The target is a eukaryotic rhodanese domain-containing protein.

Target sequence: MPPESKISAHLHSVRETIVRLDPKDAHRATQSSSSTFLIDTRPASFREKEGFIPGALIIERNVLEWRLDPTSPDSIDEARRSHFTPIVFCNEGYASTLAVQSLNSLGVKTATDLKGGFRGWKAAGLLVTISDQPKP

Starting nanobody, numbered sequentially along the chain: QVQLQESGGGLVQSGGSLRLSCAASRNIISILNMGWYRQAPGNQRELVASIYIDGPTDYVDSVKGRFTISRDIAENTVYLQMNSLNPEDTAVYYCKGLRYTRDGIKAYWGKGTQVTVSS

The two are predicted to dock like this:
């Protein structure tokens, strides 16, 4: 096994402190509560090339904290709901781990990430779609 | 807080069977999505089987037909019946519970139990 980079060690450490959901658990979580949302943080090019998860909210990584912090004037309406529970994902589940850490530090303690990201979701056989106009 | 404790691991010959148990410290099995995970040396922890609050079960392909997850709500325990074991099943087995609450999703992990399958 090659020597572990600092970023890999950091990801392992963060993952011990956050909740990560396997794809089928994440899917069931969205079915269990209207305040639980998958959050697609990927650039639009990834959705165009590989598809997207129907019903996921699209909030790219660069603006994520501003959109999900309910005290921000730029926050989305869903983030202001009681019991808002974001499940954030990237393509393979690396950047989303850091995003959850960042959201937790802002008091969004309900944030979780999707283990394996979009590709893990698709590999689990869960519904994906390819369209010209995914819901933002 | 919820504590999960696995038991039933041990050494078994190839082709043999073991039954793992996961007991919860509170009467909460009926409100948890439960799963068994395993971790072999040098590998990441991987999902093996799940049983959901509403009863459905799911398995990874490598164990389908050999492993059965079940629960006894009255005994507050989840089980993994492992048949036709082979050396590749050797790992530390962990149970995990997920609770969906109004304040988020909480995960509970057991401490793990060792399963060793000799050839």
């Amino acid at each position: 096994m090659p020597p572990e980079s600092k970023i890999s060690a950091h990801l392992h450490s963060v993952r011990e402190t956050i909740v990560r959901l396997d794809p089928k658990d994440a899917h069931r979580a969205t079915q269990s509560s209207s305040s639980t949302f998958l959050i697609d943080t990927r650039p639009a090019s990834f959705r165009e090339k590989e598809g997207f998860i129907p019903g996921a909210l699209i909030i790219e990584r660069n603006v994520l904290e501003w959109r999900l912090d309910p005290t921000s004037p730029d926050s989305i309406d869903e983030a202001r709901r009681s019991h808002f529970t974001p499940i954030v994902f990237c393509n393979e589940g690396y950047a989303s781990t850091l995003a959850v850490q960042s959201l937790n530090s802002l008091g969004v303690k309900t944030a979780t990430d999707l283990k394996g990201g979009f590709r893990g979701w698709k590999a689990a056989g869960l519904l994906v779609t390819i369209s010209d106009q995914p819901k933002p | 807080q919820v504590q999960l404790q696995e038991s039933g691991g041990g050494l078994v010959q190839s082709g043999g069977s073991l039954r793992l148990s996961c007991a919860a410290s509170r009467n909460i099995i009926s409100i948890l999505n439960m799963g068994w995970y395993r971790q072999a040396p040098g590998n990441q922890r991987e999902l093996v089987a799940s049983i959901y609050i509403d009863g459905p079960t799911d398995y990874v392909d490598s164990v389908k037909g050999r492993f059965t997850i079940s629960r006894d709500i009255a005994e507050n325990t989840v089980y993994l019946q492992m048949n036709s074991l082979n050396p590749e099943d050797t790992a530390v087995y962990y149970c995990k519970g997920l609770r969906y609450t109004r304040d988020g999703i909480k995960a509970y992990w057991g401490k793990g139990t060792q399963v060793t399958v000799s050839s």

Nothing here was measured: the structures and all effects on binding are computed predictions.

## Step 1: L98D

The swap L98D, in the nanobody's CDR3, was predicted to bind far worse than the starting design. The leucine had rested against the target's L21 and D25, and with aspartate the nanobody could not be placed reliably. The swap probably gave up a hydrophobic contact with L21 while bringing a negative charge close to D25.

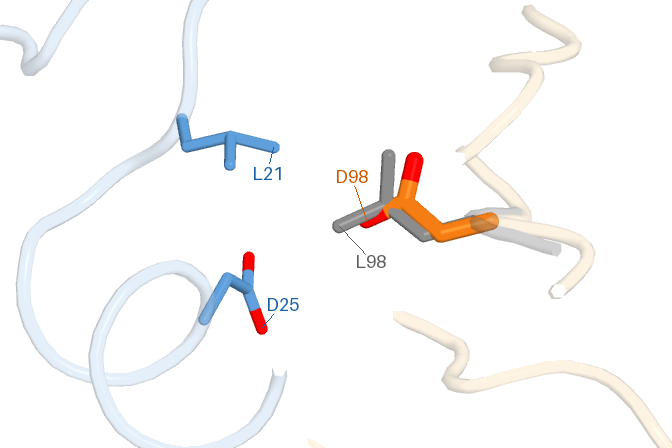
L98D is laid onto the earlier pose beside target L21 and D25, with the old side chain gray, the new one orange and the target's residues blue. Each close-up shows one of several predicted models, with close polar atoms joined by dashes; the text goes by what most predictions agree on, which may be fewer bonds.

## Step 2: R102K

R102K, also in CDR3, left predicted binding about the same. The arginine had lain against the target's H83 and hydrogen-bonded to it through both backbone and side chain. Lysine kept the packing and the backbone bond, so the side-chain bond appeared dispensable. The starting design remained the current lead.

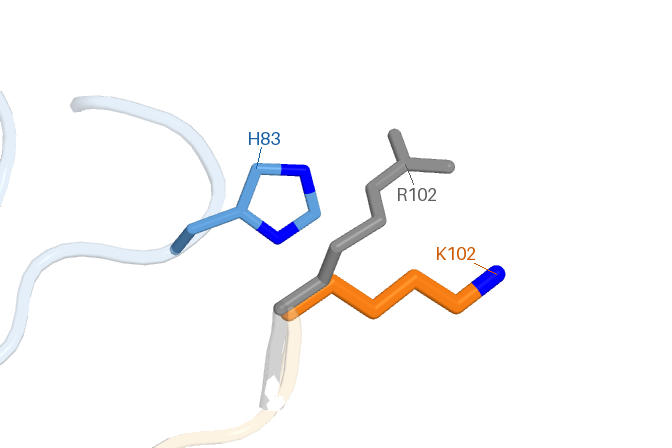
R102K is shown with target H83.

## Step 3: P56I and I105V

Together, P56I in CDR2 and I105V in CDR3 had a negative predicted effect and were dropped. P56 had only grazed the target's R28, while I105 had packed against its L21 and T85. The variant had no dependable binding pose. Valine may have been too short for that contact, or losing proline may have loosened CDR2.

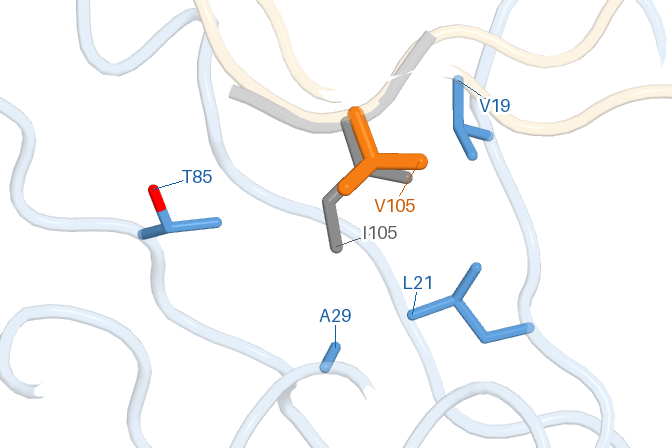
I105V is overlaid on the earlier pose near target V19, L21, A29 and T85.

## Step 4: L98T

L98T was predicted to destabilize the complex severely. Where leucine had packed on the target's L21 and D25, threonine left the binding geometry uncertain. Since threonine is uncharged, repulsion could not explain both results at this position. Both replacements were smaller and more polar, which suggested a need for leucine's nonpolar bulk.

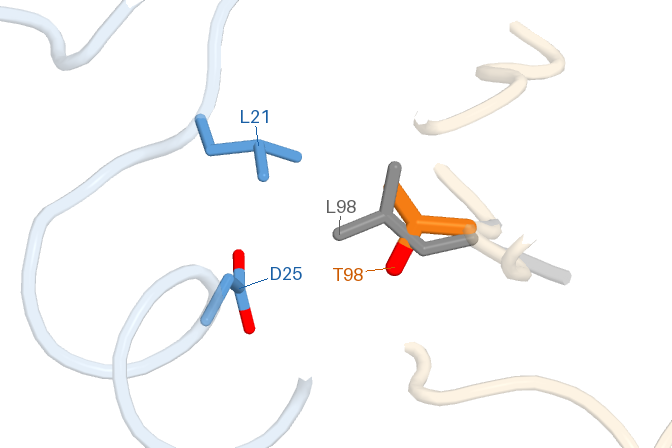
L98T is overlaid on the earlier pose beside target L21 and D25.

## Step 5: R102E

With R102E, the nanobody was predicted to bind better, and this variant became the current lead. Glutamate kept the backbone hydrogen bond and packing with the target's H83 but lost the side-chain bond, just as lysine had. The contacts therefore did not explain the gain. Reversing the charge may have suited a part of the target that includes K109.

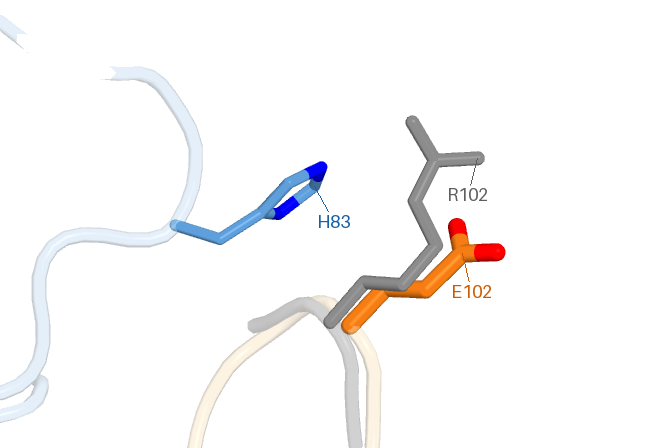
R102E is shown with target H83.

## Step 6: D54Y

The predicted effect of D54Y, in CDR2, was strongly negative. The aspartate had formed a salt bridge with the target's R28, and the tyrosine variant settled into no clear pose. Tyrosine removed the charge and added a large ring, which may have been hard to fit where a short polar side chain had met the arginine.

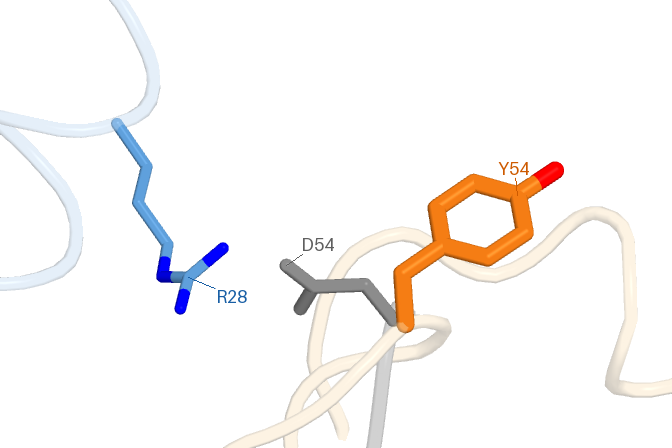
D54Y is overlaid on the earlier pose next to target R28.

## Step 7: Y52L

Y52L, another CDR2 swap, was predicted to bind much worse than the current lead. The tyrosine had packed against the target's R28, whereas the leucine variant could not be positioned with confidence. An aromatic ring offers arginine a broad, flat face, which a branched aliphatic side chain probably could not replace.

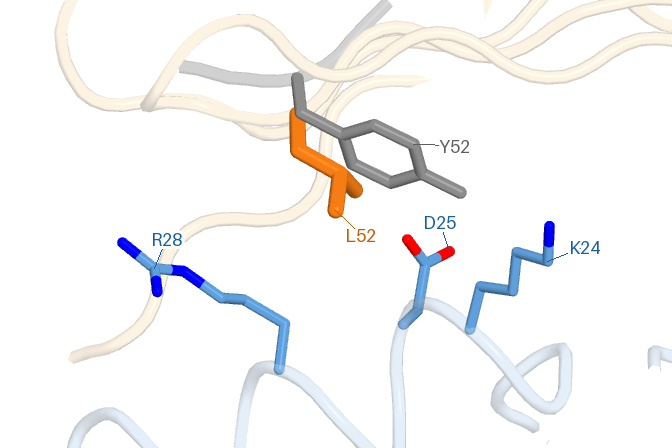
Y52L is shown with target K24, D25 and R28.

## Step 8: I53D

I53D in CDR2 was predicted to destabilize the complex greatly and was set aside. Isoleucine had made no consistent contact, and aspartate only brushed the target's R28.

Elsewhere, the nanobody's L32 gained packing on R28 and its N33 a hydrogen bond to the target's D25. Its Y100 lost a bond to the D25 backbone, and its L47 and A107 came away from target D22 and V19. The new charge seemed to have shifted the interface without finding a firm partner.

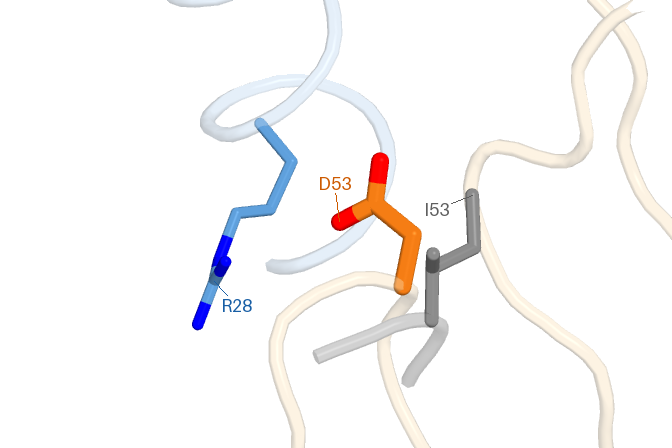
I53D is shown with target R28.

## Step 9: N33M and Y100F

The combination of N33M in CDR1 and Y100F in CDR3 was predicted to stabilize the complex and became the current lead. Methionine, like asparagine, made only marginal contact with the target's D25. Y100 had hydrogen-bonded to the D25 backbone and packed on target R28 and A29. Lacking the hydroxyl, F100 lay instead against target A29, S32 and S33.

The nanobody's L32 now packed on A29, its P56 on R28, and its Y52 hydrogen-bonded to D25. Its R45 and K96 lost hydrogen bonds to target K115 and R20, and its L47 left D22. The nanobody appeared to lean more on the helix carrying D25 and R28, though neither swap could be credited alone.

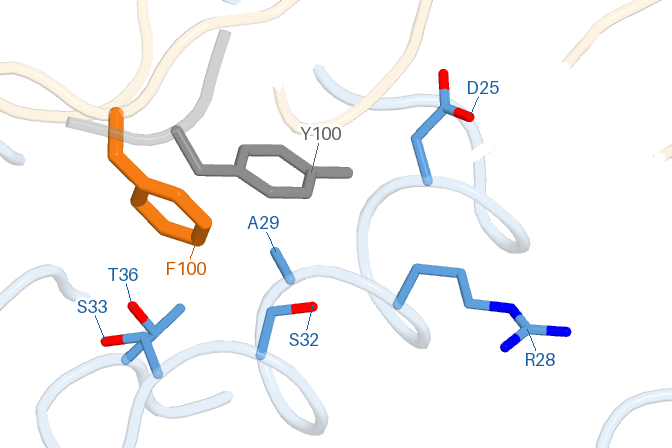
Y100F is shown with target D25, R28, A29, S32, S33 and T36.

## Step 10: G104R

For G104R in CDR3, the predicted effect was sharply negative. Glycine had sat at the fringe of the target's T85 and T110. Arginine packed against target K109 and T110, and the nanobody's E102 regained a backbone hydrogen bond to target H83. Those additions may have been outweighed by placing a positive charge beside K109, or by losing glycine's backbone freedom.

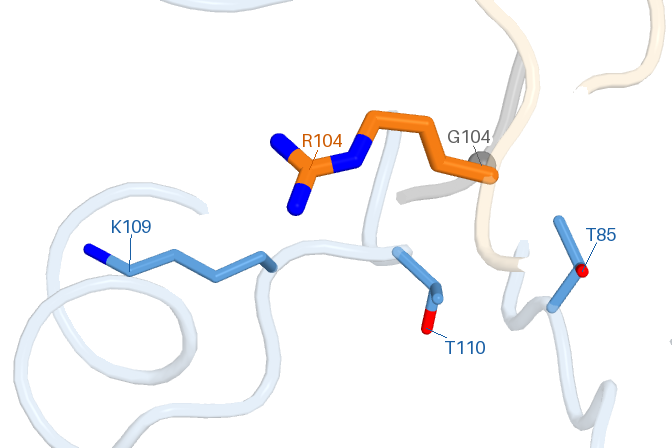
G104R is shown with target T85, K109 and T110.

## Step 11: P56L and I105E

A variant carrying P56L and I105E was predicted to bind far worse, so neither swap was kept. P56 had packed on the target's R28 and I105 on its L21 and T85, and no trustworthy pose emerged without them. A charged glutamate plausibly suited the L21 surface poorly. As in step 3, however, both positions changed at once, so the cause stayed open.

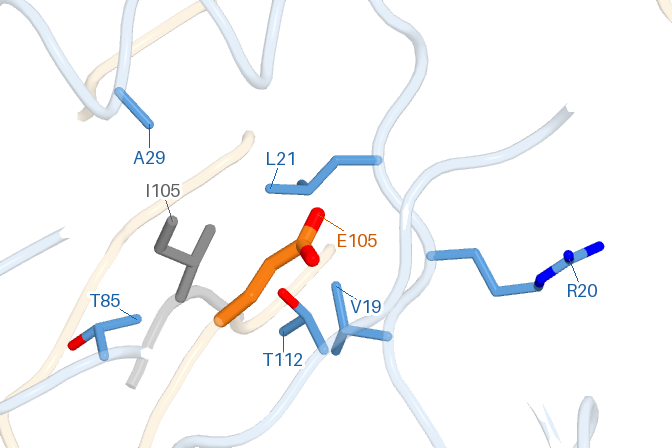
I105E is overlaid on the earlier pose near target V19, R20, L21, A29, T85 and T112.

## Step 12: I53D

I53D, now made on a design carrying N33M and Y100F, had a positive predicted effect and gave the next lead. Isoleucine had merely skimmed the target's S32, but aspartate formed a salt bridge with its R28. The nanobody's D54 also began to pack on R28, while its P56 stopped doing so.

The same swap had made no salt bridge in step 8. The intervening changes had probably repositioned CDR2 enough to bring the arginine within reach.

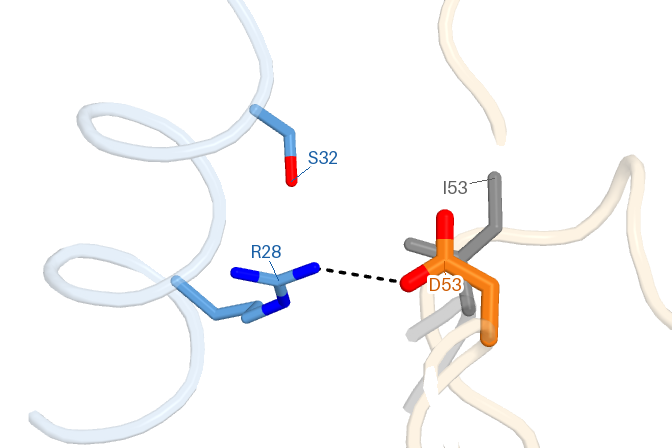
I53D is shown with target R28 and S32.

## Step 13: L32F and D54N

Pairing L32F in CDR1 with D54N was predicted to improve binding, and both were carried forward. Leucine had packed on the target's R28 and A29, while phenylalanine touched only A29. N54 kept the packing on R28 and replaced the salt bridge with a hydrogen bond.

The nanobody's M33 and Y52 gained packing on target D25 and K24, respectively, and its F100 lost touch with target S32. With D53 already pairing with R28, a second negative charge may have been unnecessary, although the swaps were not tested separately.

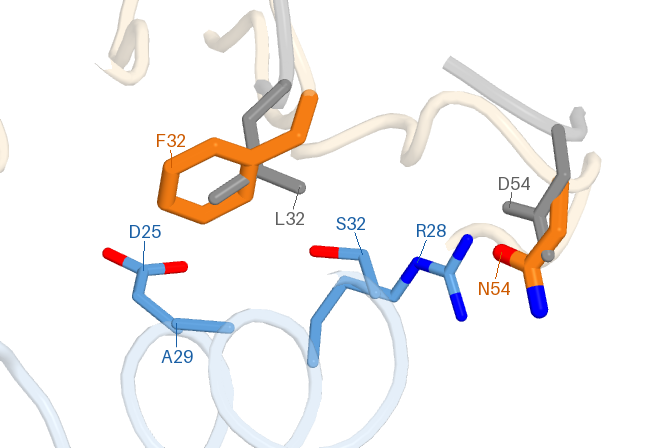
L32F and D54N are shown with target D25, R28, A29 and S32.

## Step 14: D53S

D53S was predicted to destabilize the complex. The salt bridge to the target's R28 disappeared, and serine made no lasting contact. The nanobody's D58 switched its salt bridge from target K24 to R28, while its Y52 and N54 lost packing on K24 and R28, respectively.

New packing by the nanobody's F32 on target S32, and by its P56 on R28, did not compensate. D53 appeared to satisfy R28 and so leave D58 free for K24.

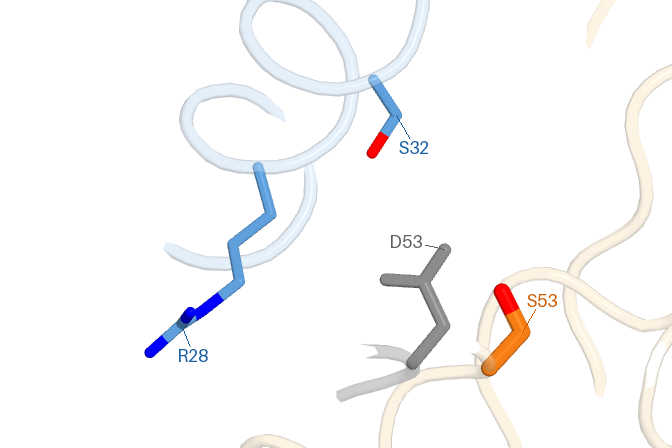
D53S is shown with target R28 and S32.

## Step 15: M33D and F100Y

M33D combined with F100Y had a large negative predicted effect. M33 had packed on the target's D25 and F100 on its A29 and S33, but the variant's placement was unresolved. Tyrosine at 100 had been compatible with a defined pose in earlier designs, so repulsion between the new aspartate and D25 was the likelier cause, though it was not isolated.

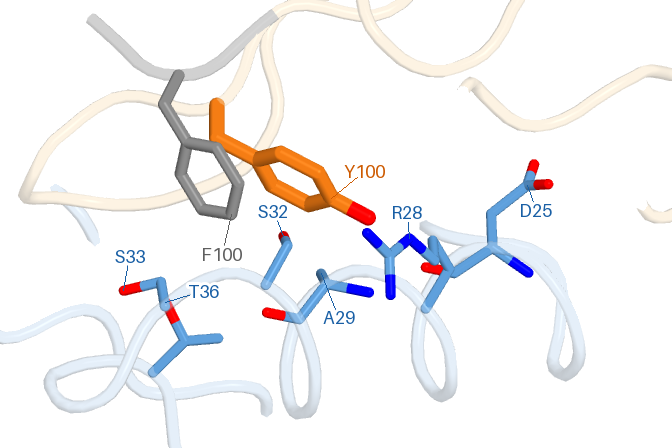
F100Y is overlaid on the earlier pose near target D25, R28, A29, S32, S33 and T36.

## Step 16: F32Y and M33S

Predicted stability was essentially unchanged by F32Y with M33S, and the current lead was retained. Y32 kept phenylalanine's contact with the target's A29, added packing on R28 and hydrogen-bonded to the D25 backbone. S33 exchanged methionine's packing on D25 for a hydrogen bond. Polar groups must shed water to form such bonds, which may explain the even trade.

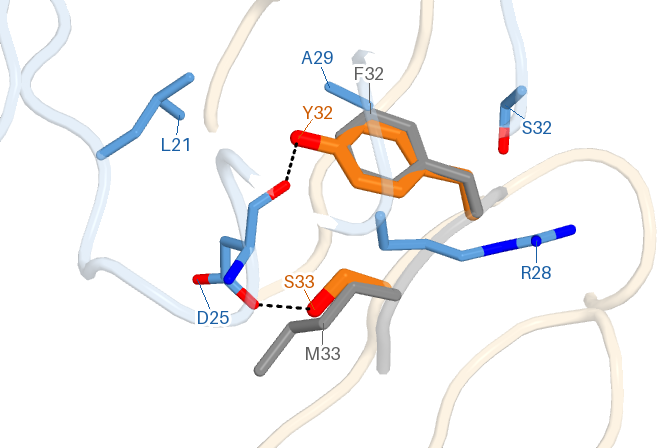
F32Y and M33S are shown with target L21, D25, R28, A29 and S32.

## Step 17: Y52L

Repeated on the current lead, Y52L was predicted to bind worse. Tyrosine had packed along the target's K24, D25 and R28 and hydrogen-bonded to D25. Leucine retained only the R28 contact, and the nanobody's F100 regained packing on target S32. The penalty was milder than in step 7, perhaps because the surrounding residues now held the pose better.

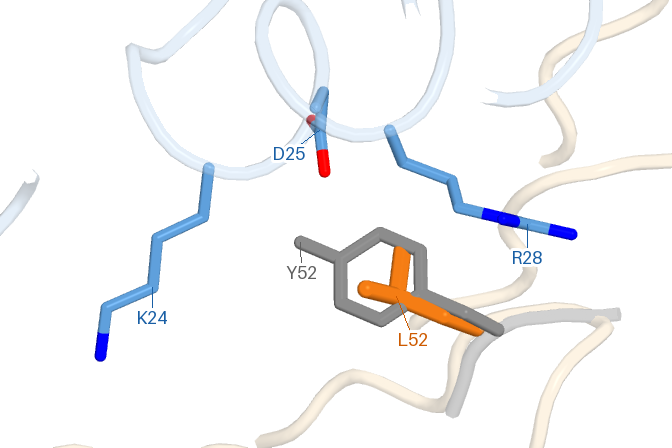
Y52L is shown with target K24, D25 and R28.

## Step 18: N54D and E102S

N54D together with E102S was predicted to destabilize the complex. D54 made a salt bridge to the target's R28 in place of asparagine's hydrogen bond and packing, but the neighbouring D53 lost its own bridge. The nanobody's Y52 also left target K24, while its F100 gained target S32.

At position 102, serine and glutamate both only grazed target H83 and T110. The two aspartates may have competed for one arginine, though losing the charge at 102 could also have contributed.

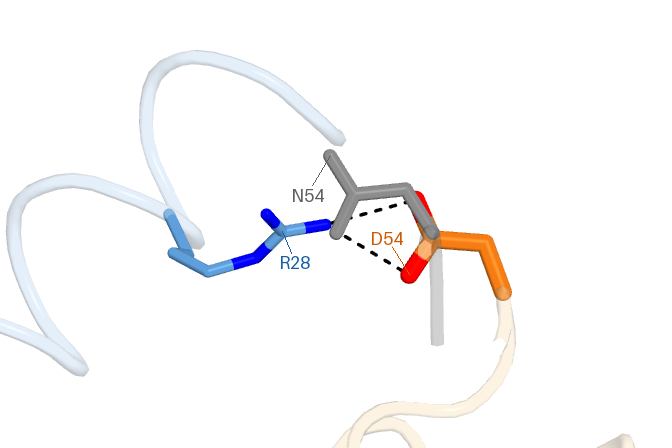
N54D is shown with target R28.

## The final design and the target's preferences

The best design was the one from step 13, carrying L32F, N33M, I53D, D54N, Y100F and R102E. It was predicted to bind far better than the starting nanobody, with a confidently modelled interface.

Final sequence: QVQLQESGGGLVQSGGSLRLSCAASRNIISIFMMGWYRQAPGNQRELVASIYDNGPTDYVDSVKGRFTISRDIAENTVYLQMNSLNPEDTAVYYCKGLRFTEDGIKAYWGKGTQVTVSS

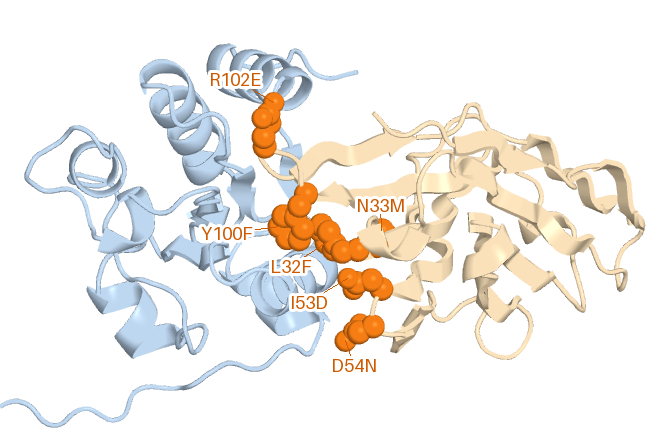
The whole final complex is shown with the target pale blue, the nanobody pale orange and the side chains that differ from the start as orange spheres.

The predictions favored a binder centred on the target's K24, D25, R28 and A29. In CDR2, that meant tyrosine at 52 lying along this helix, aspartate at 58 pairing with K24, and an acid with a neutral polar neighbour, D53 and N54, meeting R28. The acid at 53 helped only when it could form its salt bridge.

Around the helix, the favored nanobody residues were F32 and F100 on A29, and M33 on D25, with Y32 plus S33 a comparable alternative. Hydrophobic L98 and I105 covered the target's L21, although I105 was never varied alone. Framework Y37 hydrogen-bonded to target D22, and glutamate was preferred over arginine or lysine at 102.

The predictions argued against smaller polar residues at 98, leucine at 52, a bulky ring at 54 and arginine at 104. Less certainly, because these came from paired swaps, they disfavored an acid at 33 facing the target's D25, changing P56 and I105 together, and crowding the target's R28 with aspartates at both 53 and 54.